The starting design was an 88-residue, four-helix minibinder lying across helices and loops of its target, an OmpR/PhoB-type domain-containing protein from Streptomyces. All structures and outcomes here come from computed predictions of the interface, not from measurements.

Target sequence: MQISLLGPFEITTDDGRTFAPNAPKLCRLLTVLALQPREAVATGTLIRELWGEDAPAGATRTLQTHIYHARRMLTDMQVTAAERQLLATQAPGYRIDVEDDEVDVCRFERLVQRAQGDLAEGDPQRAAGDLKQALSLWRGPVLSNFPTGDVLIGQAARLEELKIHALELRAETELRLGRHREFLPELRSLVNSHPLHEWFHGQLITALHRSGRRAEALQAYQNLYRILKRELGLAPSAELQRLQAQILSAAGPEQLLPLRLRIDHRPWALSTAVPATAIAG

Starting binder: DRLERELKRVKREIAEVRKELREKSPDNINRYWLLIYYAFRSGSPQSRALFEALVKSSNEAGLLHKLYSLILQYRSIKRKIERRRRRR

This is the structural model for those sequences.
Amino acid sequence: MQISLLGPFEITTDDGRTFAPNAPKLCRLLTVLALQPREAVATGTLIRELWGEDAPAGATRTLQTHIYHARRMLTDMQVTAAERQLLATQAPGYRIDVEDDEVDVCRFERLVQRAQGDLAEGDPQRAAGDLKQALSLWRGPVLSNFPTGDVLIGQAARLEELKIHALELRAETELRLGRHREFLPELRSLVNSHPLHEWFHGQLITALHRSGRRAEALQAYQNLYRILKRELGLAPSAELQRLQAQILSAAGPEQLLPLRLRIDHRPWALSTAVPATAIAG
Amino acid sequence: DRLERELKRVKREIAEVRKELREKSPDNINRYWLLIYYAFRSGSPQSRALFEALVKSSNEAGLLHKLYSLILQYRSIKRKIERRRRRR
Repeated sequence: MQISLLGPFEITTDDGRTFAPNAPKLCRLLTVLALQPREAVATGTLIRELWGEDAPAGATRTLQTHIYHARRMLTDMQVTAAERQLLATQAPGYRIDVEDDEVDVCRFERLVQRAQGDLAEGDPQRAAGDLKQALSLWRGPVLSNFPTGDVLIGQAARLEELKIHALELRAETELRLGRHREFLPELRSLVNSHPLHEWFHGQLITALHRSGRRAEALQAYQNLYRILKRELGLAPSAELQRLQAQILSAAGPEQLLPLRLRIDHRPWALSTAVPATAIAG
Repeated sequence: DRLERELKRVKREIAEVRKELREKSPDNINRYWLLIYYAFRSGSPQSRALFEALVKSSNEAGLLHKLYSLILQYRSIKRKIERRRRRR
């Protein structure tokens, strides 16, 4: 089976059927549990996600009812071919007994972490495959088919930030492999989707220049300048201005200094600065 | 012109906040711009809630809230100026 959280919430059964519960509270419950496979999630955390500050007087009993409905739904939909006890009670809470490979978020995080390690060890070829696979798991904005509570909004924020980092790693990896010409269409798509991300524009400008397309590299800088001026009233960063100056002085492709990227960047959600209701620090 | 003066003021404040963010959190500046951009382009309540959650968890929450508010003001003022110019 698969639990898909990198987009609209979905469950894929062992026999290939895909569905989402019509009950938003069931989606929220299952999502909180699936983000920590085989680890108990406290009753208080689940109550806070489902009701926030407005928990009913019998919230613990109501949560038990939601757990019952979730178990019944998983059984009625025949999610697994073999009998599996997926939802376990483990005081003071509940856990979902699924493997990491059964949760797309867990697969995504593992692939990104593996690619980070490969880049740090000087193996961009291995990193390229893992990053392409990791990004292919995304189907849209995280958990876009139901309203999220305080716990899940923090997790969604963490995952969206990690996606941006994975896109940065992919661009870095492809350029380290010397795939400047081949990667240009994806770089153009990245700047179109993230028009204020100066580093993506810098990579496009660099790739164009290294591909012998100096005039287009200068045009790409002018496009960045117009976007930043229009949207924010700002000029490009000093690093991007330096890049333009190097290209104007007819610097050879090998004379461009690489733009910096931290490959070991940690998402905000992994720090103690994350709100207590989302992730305990 | 009043709109033009306000636009200049807002642009200066955006530049000042960008400078301060770059000094305090140089490694995150591009990601702050991305998160703000998502909040503005998505338009969904969930994307705005996502942005607010990230800002509140940040060490620079106060500056990020100020930046978000300034960009809202900038875009609003600029759209008013553009509408006025089209009417001639």

Below, residues numbered up to 88 are the binder's, and all higher numbers are the target's. Helix 2 ran through the middle of the interface, with R31 pairing with E161 and E168, and W33 and Y37 resting on L196. Helices 1 and 4 flanked the target's K229–A235 stretch, while helix 3 covered I153 and A157. This design was the first parent sequence, and each improvement became the next.

The first design carried D27A/N28R. D27, in the loop before helix 2, had formed a salt bridge with R262, while N28 only grazed H265 and W268. The pair gave a predicted gain and was kept. A27 lay against R262, I263 and D264, and R28 formed salt bridges with E161 and D264. A more positive binder surface probably suited these acidic residues, though neither substitution was tested alone.

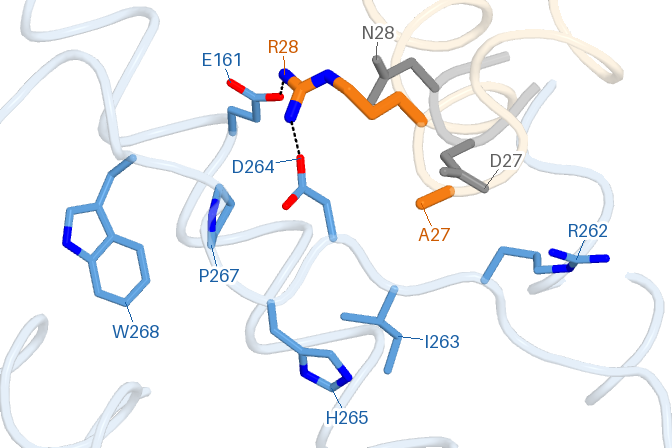
D27A/N28R near E161, R262 and D264, with old side chains in gray, new ones in orange and target residues in blue. Here and below, any dashes link polar atoms that lie close in one sampled model; the text goes by what most predictions agree on, which may be fewer bonds.

Y74F removed the hydroxyl from a helix 4 tyrosine that touched L232 and G233 and hydrogen-bonded to the K229 backbone. It was predicted to strengthen binding and was carried forward. F74 sat against E231, L232 and G233, suggesting that the fit of the ring mattered more than the hydrogen bond. Elsewhere, R28 lost its bridge to D264.

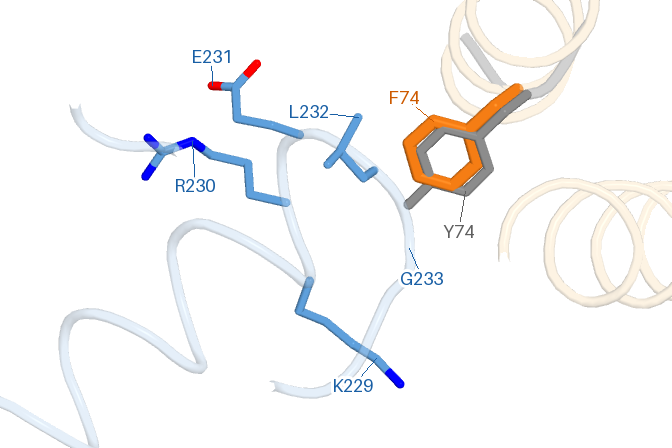
Y74F beside target residues K229 to G233.

Next, L34Q put an amide in place of a helix 2 leucine resting on I164 and H194. The predicted effect was positive, and Q34 joined the parent sequence. It preserved that packing and added a hydrogen bond to the S193 backbone, so glutamine seemed to suit a site offering both nonpolar surface and a polar partner.

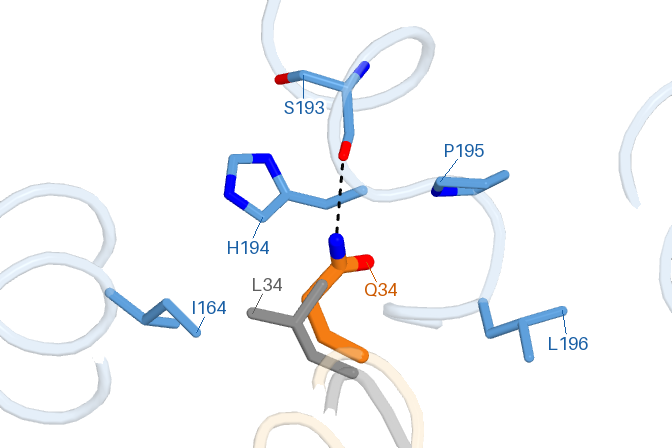
L34Q among target residues I164, S193 and H194.

A49V/F74I introduced branched side chains where A49 met I153 and F74 met E231 to G233. The result was a large predicted loss, and the pair was dropped. The binder could no longer be placed reliably, leaving no contacts to interpret. Crowding at I153 and removal of the flat ring were both plausible causes.

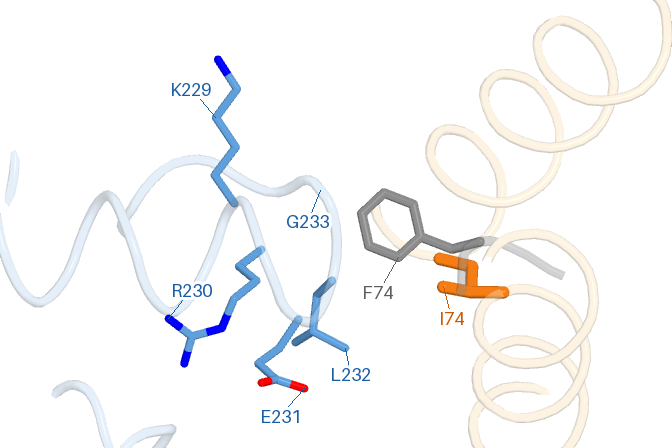
F74I with the target's K229–G233 segment.

In A15L/N30K/F74M, the ring was exchanged along with A15, which brushed L234, and N30, which touched H197 and hydrogen-bonded to the E198 backbone. This design was predicted to bind far worse and was discarded. It had no dependable binding mode. Losing F74 was a feature shared with the previous design, but the bulkier leucine or lysine could also have been responsible.

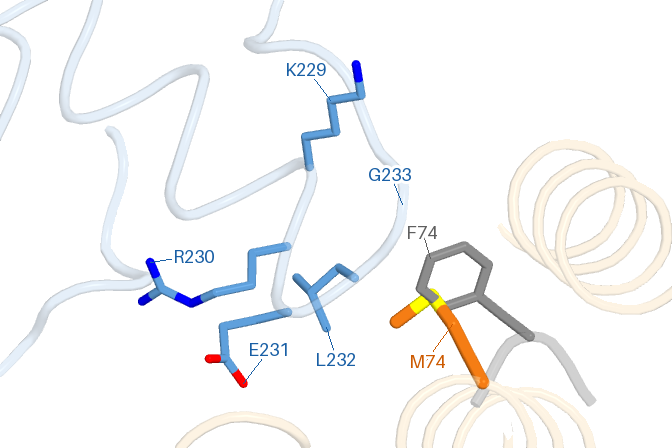
F74M alongside target residues E231, L232 and G233.

R75H replaced a helix 4 arginine that formed a salt bridge with E231. Binding was predicted to improve, and the substitution was retained. H75 lay against E231 and hydrogen-bonded to its backbone, perhaps a snugger arrangement than a long, flexible arginine could offer. Farther away, A27 picked up contact with R262, and R28 with R266 despite their like charges.

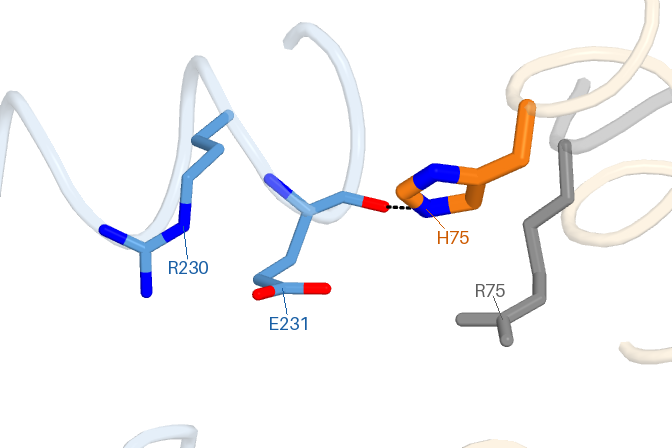
R75H next to target residues R230 and E231.

R18N/K24I/R41E exchanged three basic residues. R18 had paired with E198, touched L234 and hydrogen-bonded to the A235 backbone; K24 had no lasting partner; and R41 paired with E231 close to the like-charged R230. A predicted loss left the parent sequence in place. N18 kept only the L234 contact, and neither I24 nor E41 engaged the target. The missing salt bridges were a likely cause, although the cost could not be assigned to one position.

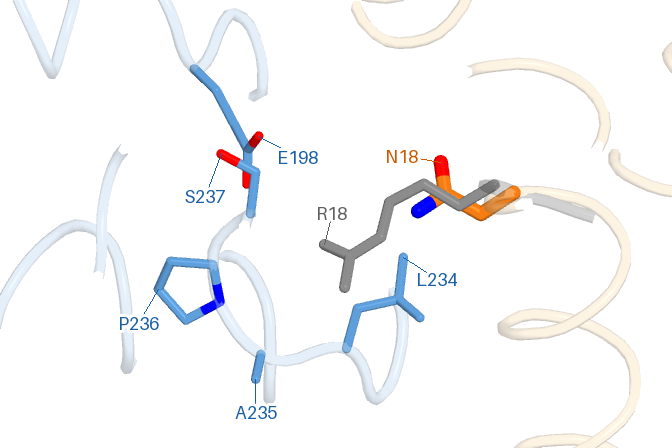
R18N near target residues E198, L234 and A235.

R22G removed another helix 1 side chain that paired with E198. Predicted binding was essentially unchanged, so R22 stayed. Glycine made no persistent contact, which suggested that this salt bridge was dispensable, possibly because R18 still engaged the same glutamate.

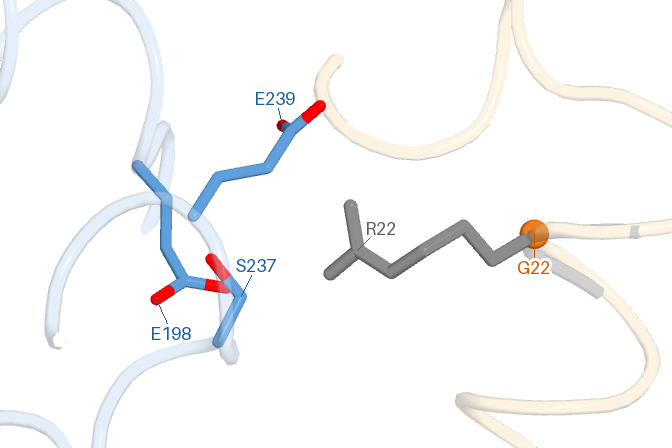
R22G with target residues E198, S237 and E239.

S25P altered a serine between helices 1 and 2 that had no regular contact with the target. It was predicted to weaken binding greatly and was not kept. No reliable complex emerged, and the contacts did not explain why. Proline restricts the backbone and lacks an amide hydrogen, so it may have distorted the turn that positions the helices.

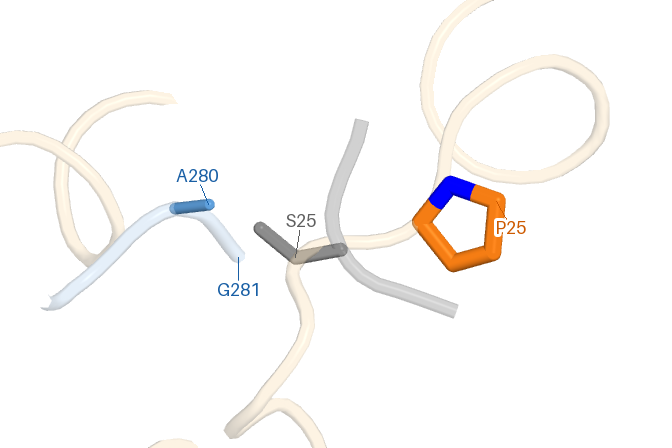
S25P overlaid on the parent sequence's pose, with target residues A280 and G281.

R31F placed an aromatic ring where arginine had bridged to E161, E168 and D264, hydrogen-bonded to H165 and touched I164. The predicted effect was neutral, and R31 remained. F31 rested on E160, E161 and I164. Its packing, together with relief from repulsion by nearby R266, may have offset the lost polar interactions.

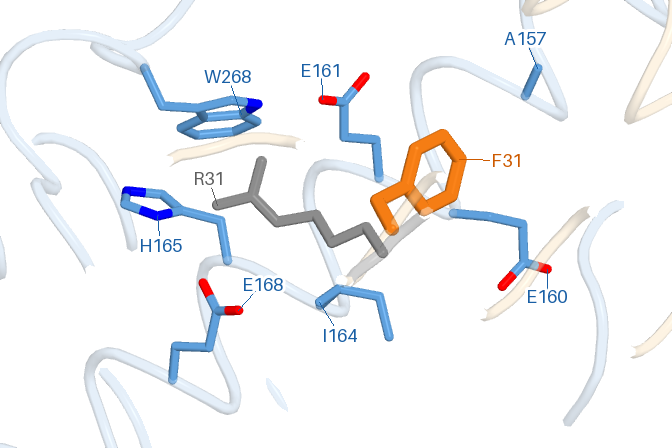
R31F among target residues E160, E161, I164, H165 and E168.

N30D added a charge to the residue that touched H197 and bonded to the E198 backbone. The design was predicted to bind about as well as the parent sequence and was set aside. D30 hydrogen-bonded to the backbone of both E198 and W199, but the nearby negative charge of E198 probably cancelled the benefit.

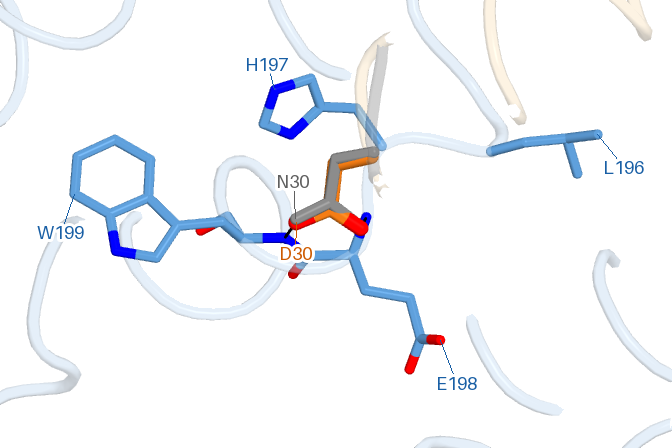
N30D beside target residues H197, E198 and W199.

A15V/A27Y/Y37V enlarged two alanines, A15 at the edge of L234 and A27 against R262 and D264, and shortened Y37, which covered P195, L196 and E231. Together they were predicted to weaken binding, and none was adopted. V15 reached L234 and Y27 added I263, but V37 held only L196, while P26 and R28 lost packing with R262 and R266, respectively. Either the smaller residue at 37 or a displaced loop could have outweighed the additions.

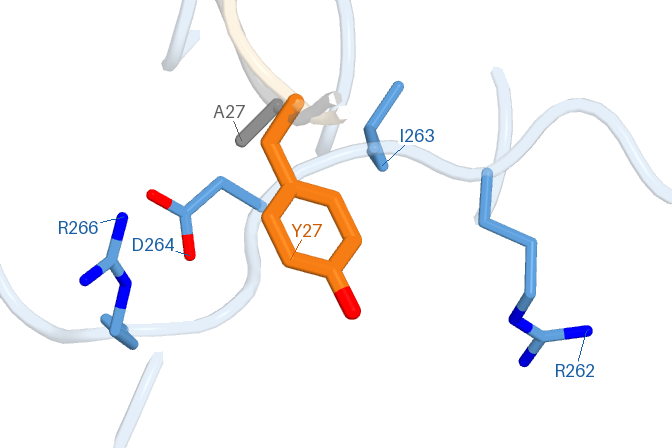
A27Y against target residues R262, I263, D264 and R266.

On helix 3, Q46R/L54I changed residues that only skimmed the target, Q46 at I153 and L54 at A157 and E161. Neither a gain nor a loss was predicted, so the parent sequence stood. R46 hydrogen-bonded to the V142 backbone and I54 settled on A157, but these peripheral contacts apparently added little.

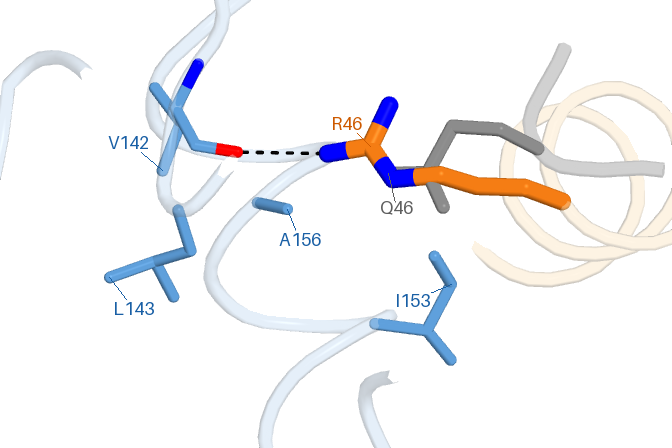
Q46R near target residues V142, L143 and I153.

Y37W enlarged the ring lying over P195, L196 and E231. Predicted binding held level, and tyrosine was retained. W37 covered the same residues and added a hydrogen bond to E231, consistent with a site that accepts either large aromatic side chain.

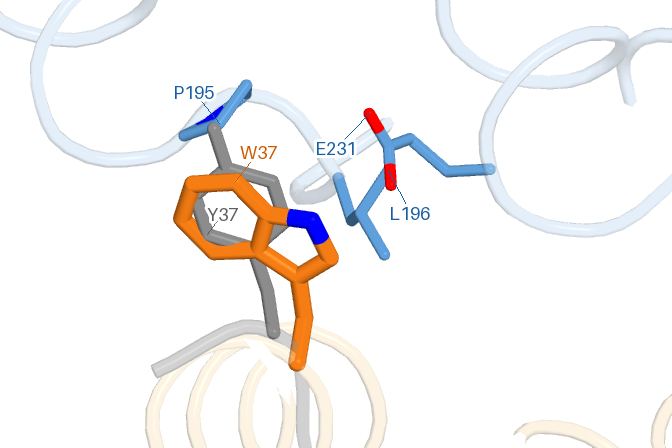
Y37W over target residues P195, L196 and E231.

W33M/L50I/K66E spanned three helices. W33 had rested on L196 and L232, L50 on I153, A156 and A157, and K66 had no consistent target partner. The combination was predicted to bind better and became the parent sequence. M33 kept the tryptophan's partners, I50 touched I153 and A157, and E66 stayed off the interface. These contacts offered no clear explanation; a subtler fit or the shift in overall charge may have contributed.

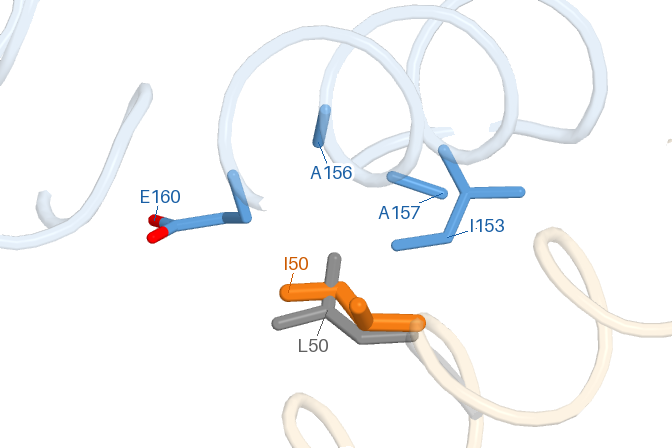
L50I facing target residues I153, A156 and A157.

R41D/F74P replaced the arginine paired with E231 and the ring lying along E231 to G233. The predicted effect was strongly negative, and both substitutions were rejected. The binder found no well-defined position. Proline could have disrupted helix 4 while removing the ring, and aspartate could have repelled E231.

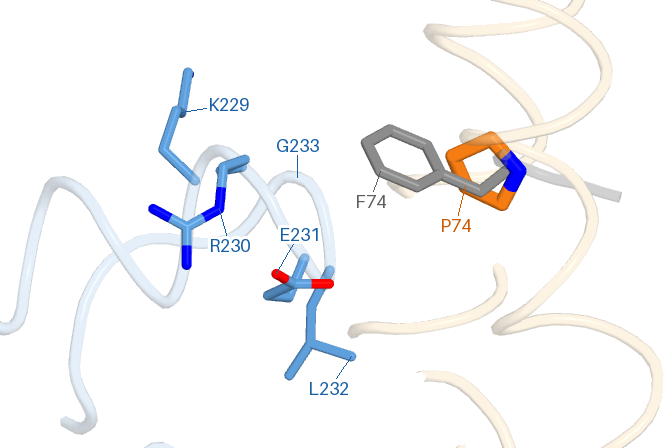
F74P overlaid on the parent sequence's pose, beside target residues K229 to G233.

N30D was then tried in the updated parent sequence, where N30 still met H197 and the E198 backbone. Again there was no appreciable predicted change, and asparagine stayed. D30 gained the same W199 backbone bond and the same proximity to the charge of E198, supporting the idea that they balanced out.

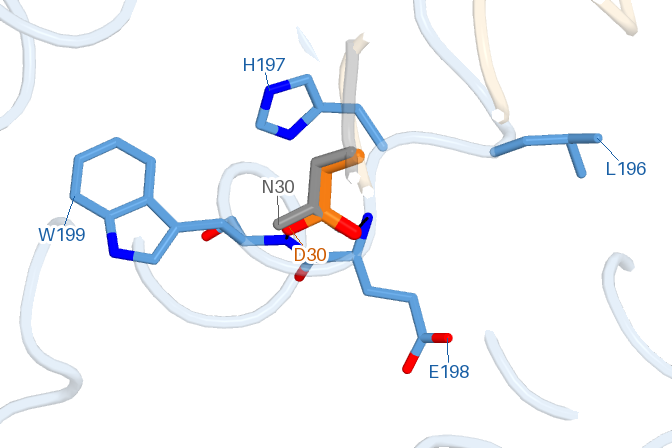
N30D in the updated parent sequence, with target residues L196 to W199.

The best design overall carried D27A/N28R/W33M/L34Q/L50I/K66E/Y74F/R75H. It had a confidently modelled interface and was predicted to bind far better than the starting design.

Final binder: DRLERELKRVKREIAEVRKELREKSPARINRYMQLIYYAFRSGSPQSRAIFEALVKSSNEAGLLHELYSLILQFHSIKRKIERRRRRR

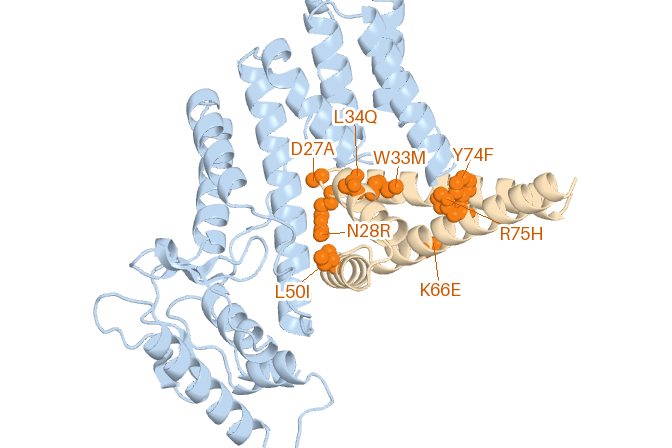
The final complex, with the target in pale blue, the binder in pale orange and side chains that differ from the start as orange spheres.

For this target, the predictions favored close packing along E231 to G233, with phenylalanine at binder position 74 and histidine at 75. On helix 2 they favored glutamine at 34, which combined packing with a backbone hydrogen bond (to L196 in the final model), and accepted a large aromatic at 37 and a hydrophobic residue at 33 over L196. Alanine at 27 with arginine at 28 suited the region around E161 and D264. Nonpolar residues at 49, 50 and 53 covered I153, and arginines at 18 and 41 seemed worth keeping opposite E198 and E231. Positions 22, 30 and 31 tolerated the changes tried, and extra hydrogen bonds did not by themselves ensure a predicted gain. The predictions argued against proline at 25 and, less directly because other substitutions came along, against shrinking 37, making 41 acidic or giving up the ring at 74.